Changing a minibinder against an Agathobacter phosphatase

The target is a phosphatase from Agathobacter, possibly just one domain of it: MQAMFIDVDGTLSSPCYKVNGKFQIGMSDVQWADYCSKHGEDTYEWCRPVMQVKEYAMKAKEKGTKLYVLTTSGTKIETAAKRRFLDRYYAGMFDDIYAVEHDDDKVRFILKKAAELGIEPSDCELVEDTYRILLQTVTEGIKSTHITTILTGGCER

The starting binder: MDADELVQRFRRNMRRLVRRLEELLEEIEDNEDEDFPDDLEEAYRAELFVVLGALQNFGDEDDEGVEEAQQDLRDMIDRFNDR

Predicted starting complex, target first:
Amino acid sequence: MQAMFIDVDGTLSSPCYKVNGKFQIGMSDVQWADYCSKHGEDTYEWCRPVMQVKEYAMKAKEKGTKLYVLTTSGTKIETAAKRRFLDRYYAGMFDDIYAVEHDDDKVRFILKKAAELGIEPSDCELVEDTYRILLQTVTEGIKSTHITTILTGGCER
Amino acid sequence: MDADELVQRFRRNMRRLVRRLEELLEEIEDNEDEDFPDDLEEAYRAELFVVLGALQNFGDEDDEGVEEAQQDLRDMIDRFNDR
Repeated sequence: MQAMFIDVDGTLSSPCYKVNGKFQIGMSDVQWADYCSKHGEDTYEWCRPVMQVKEYAMKAKEKGTKLYVLTTSGTKIETAAKRRFLDRYYAGMFDDIYAVEHDDDKVRFILKKAAELGIEPSDCELVEDTYRILLQTVTEGIKSTHITTILTGGCER
Repeated sequence: MDADELVQRFRRNMRRLVRRLEELLEEIEDNEDEDFPDDLEEAYRAELFVVLGALQNFGDEDDEGVEEAQQDLRDMIDRFNDR
């Protein structure tokens, strides 16, 4: 494996937010925009690293795999908050951090980056929590790893 | 690996994770008279919310097994928040 692309929300970051003194995950688009506006770069304050994903990525890095963040961000505020989260819990791990506008842009981004690096889609891995995105990468021959496989330790040897 | 294998792995892994999270919450509740280490509470919260997030991002709304797992996790969140 030569390049690993890793999502932030639900993969590197456990999506936990404190609203009215209680931890929750689900927000409407309006609620999320208000939350980001209120919290700014601290939007990910209550999110925590997913240690099993951190260990999985570090093992790949030790074998010479390039590590890239590939996230979907709707605003500059959201992107800045993700960078603060990554700096806090994943400092120095990633070779680059990339953001795309839509989830459906991820597979195209990986294929373009693979071509720029002179590697094949089969030399790339996507680590993700969103099933629909992984269906797209499977179709293109990209190694497709769902977060739940990492969490259970059920990766095939 | 194809799309069917991806789905089957997801379902199998989700059942195992929900069971593990329930067992961990029972252990936390059994020790509620003591100050529970912050590290363990944060680790449990991190895993609980990332697993629920993965379920919410599964696109098959009619899957009763997925719906039951989501409800179990939400009930665990309520129990955890009420501590």

Nothing here is measured in a lab: every structure and every effect on binding is a model's prediction.

Does the mutant with R45→W and F58→V weaken or strengthen association with the target? The binder's R45, in helix 2, rests on target C16 and F23 near the like-charged R48, and its loop residue F58 lies against target Y131.

Prediction: Weakens it. Neither new side chain finds a steady contact. Valine may be too short to reach Y131, though either change could be responsible. The starting design remains the running best.

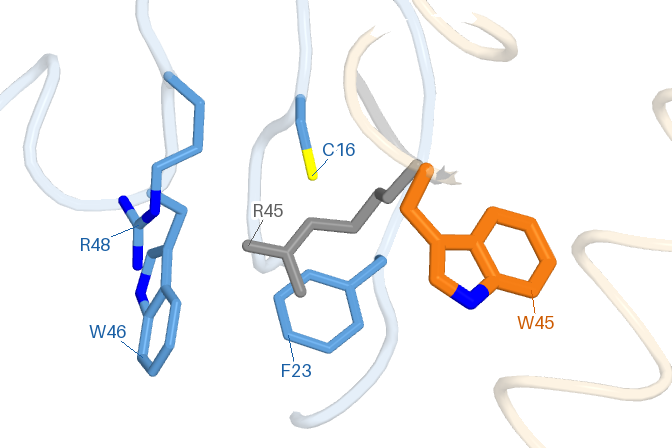
R45→W near target C16, F23 and R48, with the old side chain gray, the new one orange and target residues blue. Here and below, any dashes link polar atoms that lie close in one sampled model; the text counts only contacts that most of the models share.

Does the binder bind better with N13→T and L17→I? In helix 1, N13 touches target T148 and hydrogen-bonds to T149 and T152, while L17 sits against target T148, L151 and T152.

Prediction: No, worse. Isoleucine keeps leucine's partners, but threonine trades both hydrogen bonds for one to T148. Asparagine's longer amide probably suits this threonine-rich patch better, and two beta-branched residues may also strain the helix.

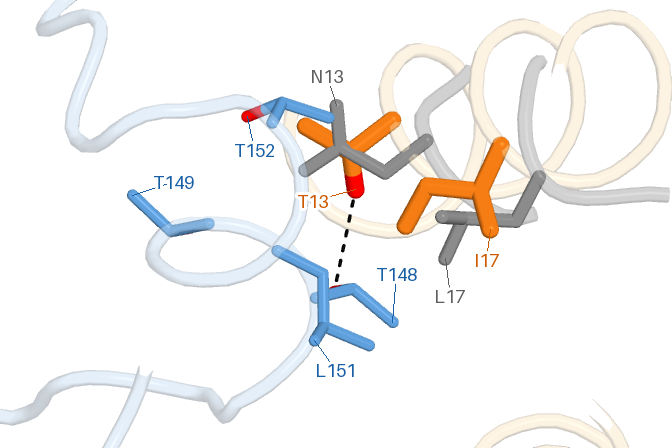
N13→T and L17→I beside target T148, T149, L151 and T152.

Do R45→A and A46→L make this a weaker binder? R45 leans on target C16 and F23, and the backbone of neighboring A46 hydrogen-bonds to target S14.

Prediction: Yes, weaker. Alanine makes no lasting contact, and leucine meets target R48 but gives up the S14 bond. The binder's E42 also stops nestling against R48, so the leucine may be crowding that spot.

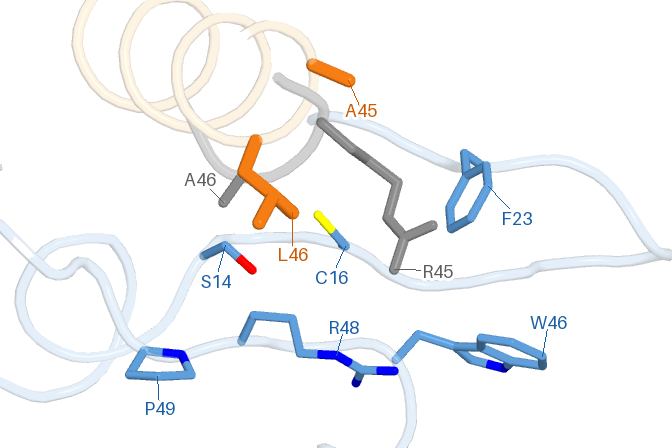
R45→A and A46→L near target S14, C16, F23 and R48.

Do F49→L and G59→L strengthen the binder's hold? F49, in helix 2, spreads across target P15, C16, F23, Q24 and I25, while loop residue G59 has no regular partner.

Prediction: No, binding gets weaker. L49 keeps only P15, C16 and I25, and L59 reaches target R132. The smaller footprint might matter, but so might replacing a flexible loop glycine.

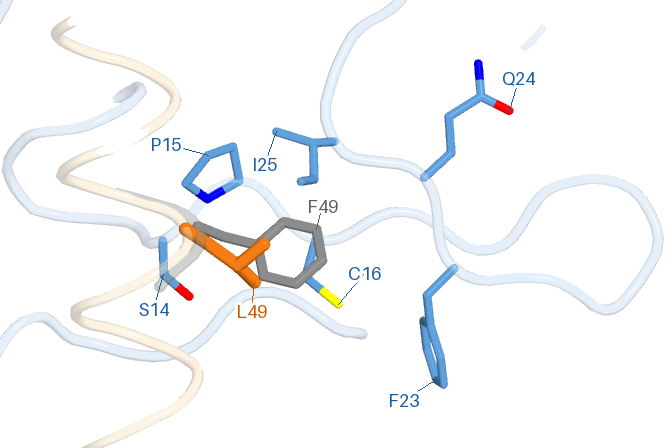
F49→L beside target P15, C16, F23, Q24 and I25.

Up, down or flat: how do R20→K and A46→Y affect binding? R20, in helix 1, hydrogen-bonds to the backbone of target L151, and A46 has its backbone bond to target S14.

Prediction: Down. Lysine loses the L151 bond. Tyrosine keeps the S14 bond and lies against S14 and R48, but the binder's F49 slips off target I25. As with leucine, bulk at 46 may displace its neighbors.

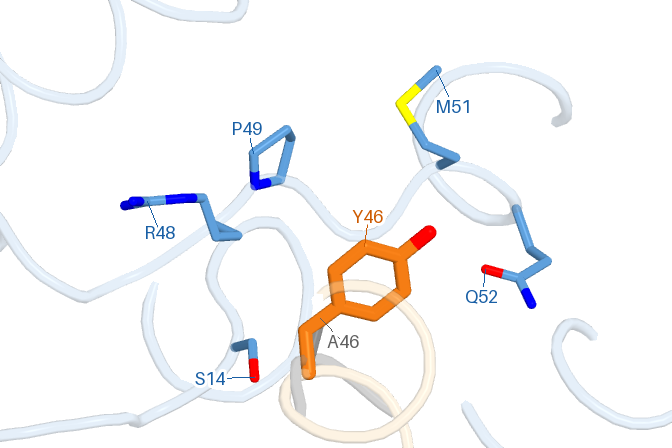
A46→Y near target S14, R48 and P49.

Do R16→K and V50→P weaken or strengthen the association? R16, in helix 1, grazes target T152. The binder's V50, in helix 2, tucks against the target's G10, S14, P15 and V50, with a backbone hydrogen bond to S14.

Prediction: They weaken it greatly. Lysine settles onto T152, but proline loses G10, P15 and the hydrogen bond. Proline lacks the backbone NH that a helix relies on, so distortion at the interface is the likelier cause.

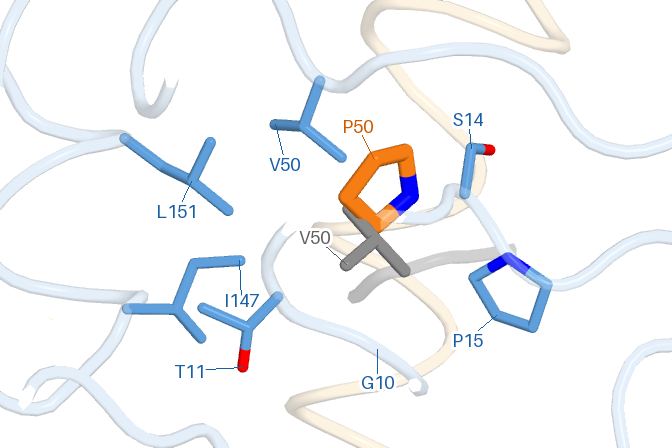
Binder V50→P among the target's G10, S14, P15 and V50.

Does the binder bind better with V50→T and R74→E? Its V50 occupies that same site by target S14 and P15, while R74, in helix 3, has no steady contact.

Prediction: No, about the same. Threonine swaps valine's packing for a hydrogen bond to S14, and E74 stays off the target. Being nearly valine's shape, threonine plausibly makes an even trade. Neither change is kept.

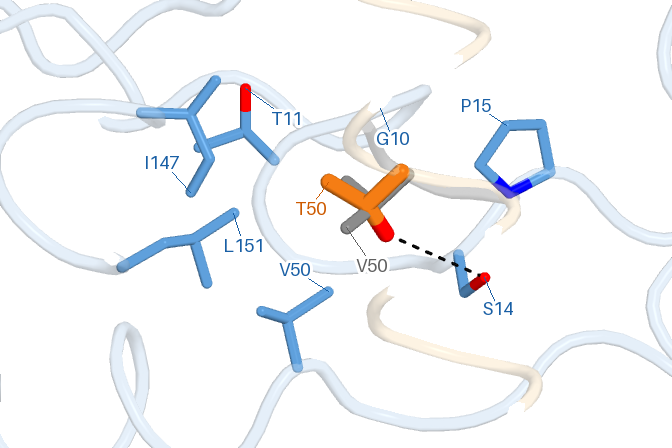
Binder V50→T near target G10, S14 and P15.

Do V7→L and A43→P make this a weaker binder? V7, in helix 1, touches target Y131, and A43, in helix 2, has no consistent partner.

Prediction: No, a stronger one. L7 still touches Y131, P43 engages nothing, and the binder's F10 and M14 come away from target T148. These contacts don't explain the gain. Leucine may fit the ring or the helix better, or proline may adjust helix 2. Both changes enter the running best.

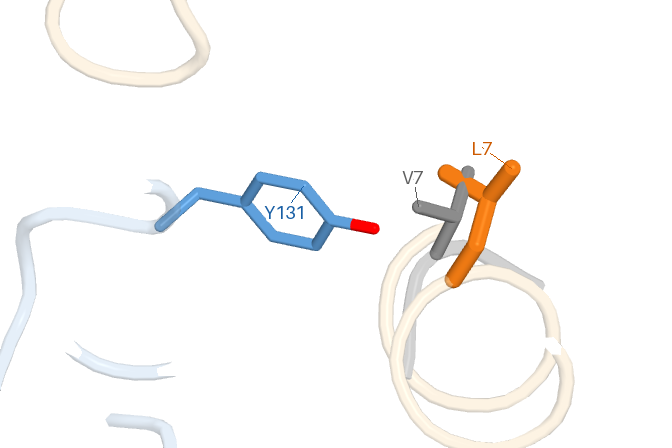
V7→L beside target Y131.

Do R45→K and F49→D strengthen the binder's hold? In the running best, R45 sits near the positive charge of target R48, and F49 covers target P15, C16 and F23.

Prediction: Yes, they strengthen it. K45 only brushes C16 and is no longer close to R48, while D49 touches I25. Helix 2 seems to resettle: its backbone bonds to target S14 go, but binder E47 meets target L151, binder V50 meets target I147, and binder Q56 hydrogen-bonds to the backbone of target I25. Less repulsion and a new seating may outweigh the lost aromatic packing. Both changes are carried forward.

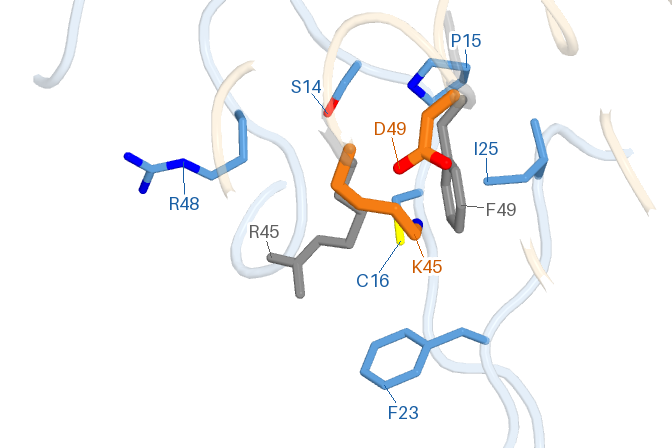
R45→K and F49→D near target P15, C16, F23, I25 and R48.

Up, down or flat: what do A3→Q and D49→F do to binding? A3, in helix 1, skims target Y131, L135 and V138, and D49 rests on target I25.

Prediction: Down. Glutamine hydrogen-bonds to target T139 and the L135 backbone, and phenylalanine covers P15, C16, F23 and I25. Yet the binder's E47 and Q56 lose their new contacts. The ring may undo the seating of helix 2, though Q3 could share the blame.

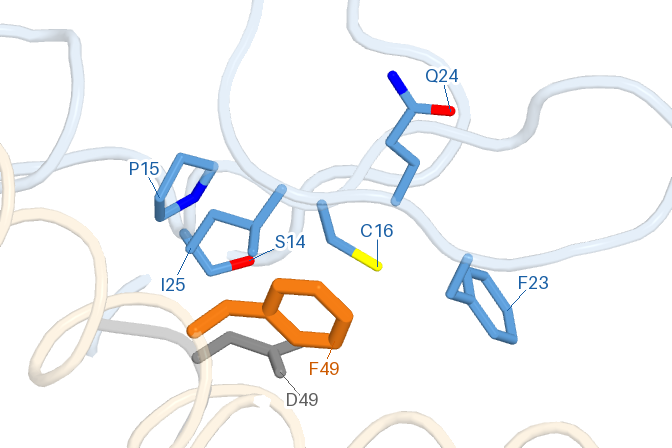
D49→F beside target P15, C16, F23 and I25.

Do N57→R and Q70→K weaken or strengthen the association? N57, in helix 2, hydrogen-bonds to target D129, while Q70, in helix 3, makes no stable contact.

Prediction: They do neither. Arginine forms a salt bridge with D129, lysine stays unengaged, and the binder's Q56 loses its bond to target I25. One polar link to D129 may be about as good as another. The running best stands.

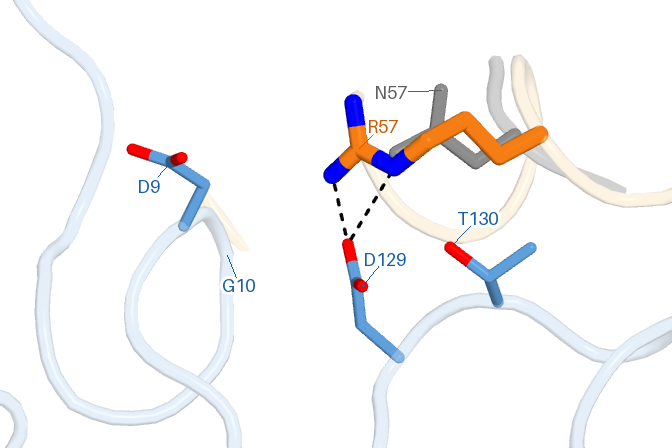
N57→R near target D129 and T130.

Does the binder bind better with L6→F and E47→V? L6, in helix 1, nestles against target Y131, L134 and L135, and E47, in helix 2, touches target L151.

Prediction: No, far worse. Phenylalanine leaves L135 and reaches V138 and S144, while the binder's M1 comes off S144. Valine loses L151. The ring may be too big for this hydrophobic patch, but the loss at 47 could also count.

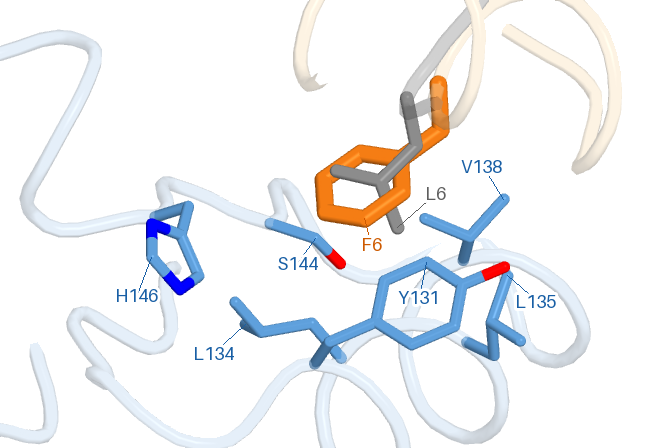
L6→F among target Y131, L134, L135, V138 and S144.

Do L6→M and K45→I make this a weaker binder? L6 sits on target Y131, L134 and L135, and K45 just reaches target C16.

Prediction: Yes, much weaker. Methionine keeps all three partners and adds V138, isoleucine has no firm contact, and binder Q56 lets go of target I25. The contacts alone don't account for so large a drop, though flexible methionine may fit less snugly than branched leucine.

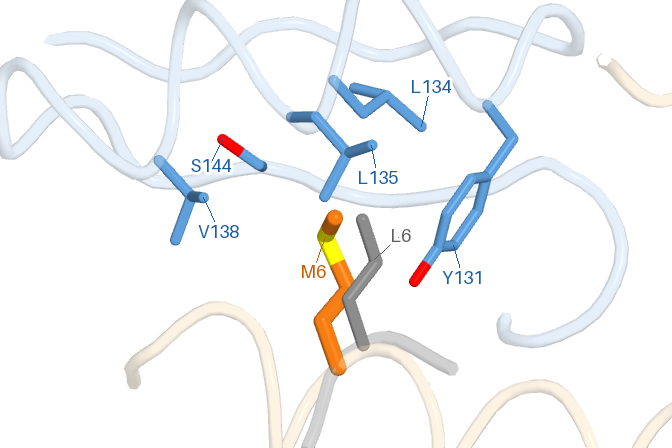
L6→M among target Y131, L134, L135 and V138.

Do R9→Q and D49→F strengthen the binder's hold? R9, in helix 1, lies near the like-charged target R157, and D49 touches target I25.

Prediction: No, binding gets much weaker. Glutamine removes the charge pairing and only grazes target T149. Phenylalanine returns to P15, C16 and F23, and binder Q56 again loses its bond. A second drop with F49 points toward aspartate, though its greater size this time suggests R9 may be useful too.

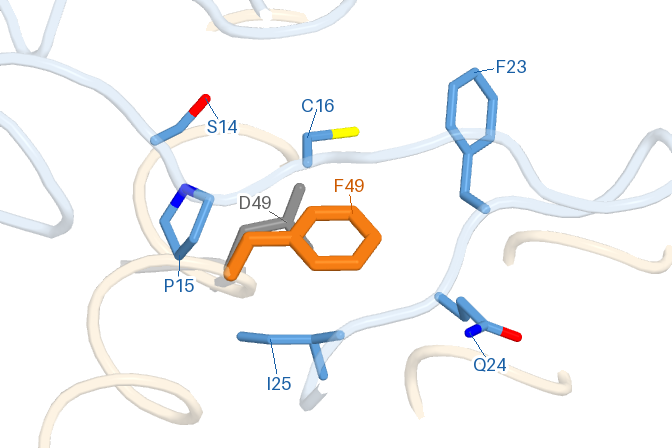
D49→F near target P15, C16, F23 and I25.

Up, down or flat: how do M1→L and K45→I affect binding? M1, at the binder's tip, rests on target S144, and K45 lightly touches target C16.

Prediction: Down. Leucine only skims V138 and S144. This time isoleucine does lie against C16, F23 and I25, but binder Q56 loses its hydrogen bond. Hydrophobic contact at 45 evidently doesn't guarantee a gain, although the loosened tip may contribute.

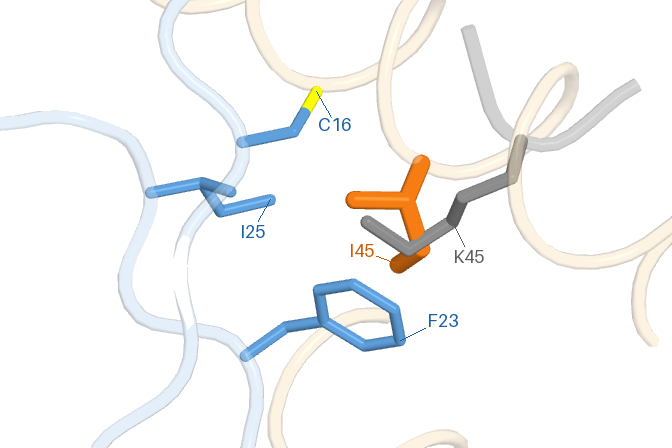
K45→I beside target C16, F23 and I25.

Do L6→M and Q56→F weaken or strengthen the association? L6 contacts target Y131, L134 and L135, while Q56, in helix 2, bonds to the backbone of target I25.

Prediction: They weaken it sharply. Methionine shifts from L135 to V138, and binder M1 leaves target S144. Phenylalanine meets target M27 but cannot make glutamine's hydrogen bond. Since the N57→R mutant lost that bond at no net cost, position 6 is the stronger suspect.

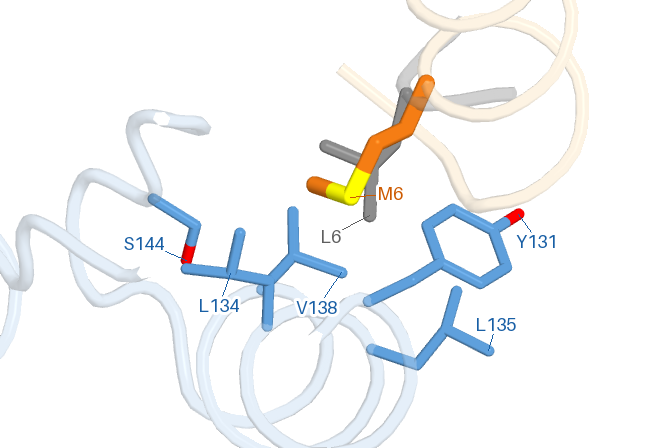
L6→M near target Y131, L134, L135, V138 and S144.

Does the binder bind better with L6→Y and R20→N? L6 has its usual partners, target Y131, L134 and L135, while R20 has no steady contact in the running best.

Prediction: No, far worse. Tyrosine gives up L135, reaches V138 and hydrogen-bonds to the S144 backbone, and binder M1 loses S144. N20 touches nothing reliably. As with phenylalanine, the ring probably overfills a site that suits leucine.

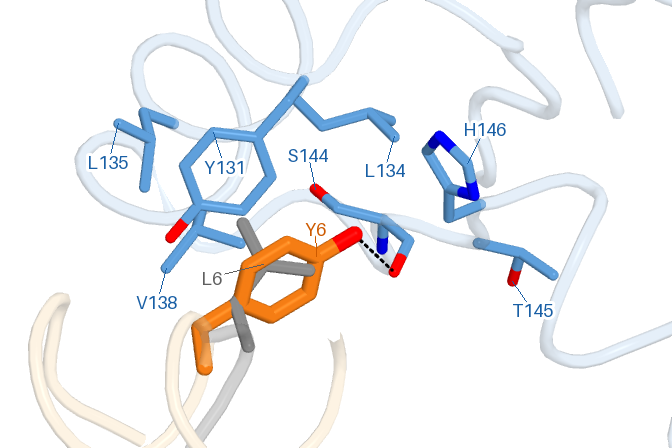
L6→Y among target Y131, L134, L135, V138 and S144.

The best design overall carries V7→L, A43→P, R45→K and F49→D. It is predicted to bind far better than the start, with a confidently modelled interface: MDADELLQRFRRNMRRLVRRLEELLEEIEDNEDEDFPDDLEEPYKAELDVVLGALQNFGDEDDEGVEEAQQDLRDMIDRFNDR

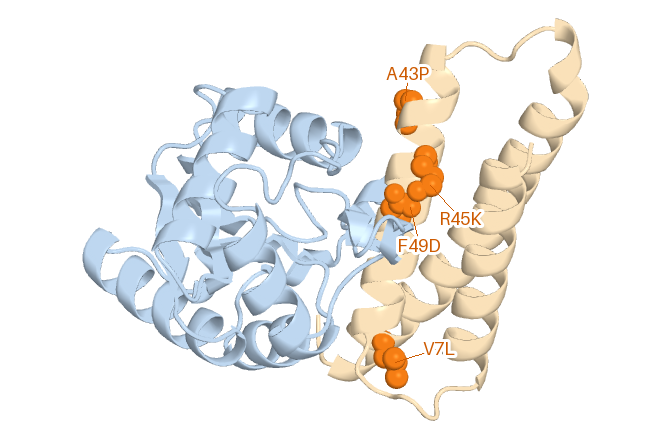
The final complex, with the target pale blue, the binder pale orange and the side chains that differ from the start as orange spheres.

So what does this target want? Every mutant pairs two changes, so single-position lessons are inferences. On helix 1, the predictions most clearly favor leucine at 6, against target Y131, L134 and L135. Binder L7, F10 and the loop's F58 complete the hydrophobic cover around Y131. Further along, they favor asparagine at 13 to hydrogen-bond with target T149 and T152, and leucine at 17 against T148, L151 and T152.

On helix 2, the predictions favor P43 as paired with L7, lysine at 45 together with aspartate at 49, a small residue at 46, and valine or threonine at 50. Polar side chains supply the rest: binder E42 pairs with target R48, E47 rests on target L151, Q56 bonds to the target's I25 backbone, and either asparagine or arginine at 57 engages target D129.

The predictions argue against aromatics or methionine at 6, proline at 50, bulk at 46, hydrophobic replacements at 45, and restoring phenylalanine at 49. Several of these add contacts while predicted binding falls, so fit appears to matter more here than the amount of surface touched.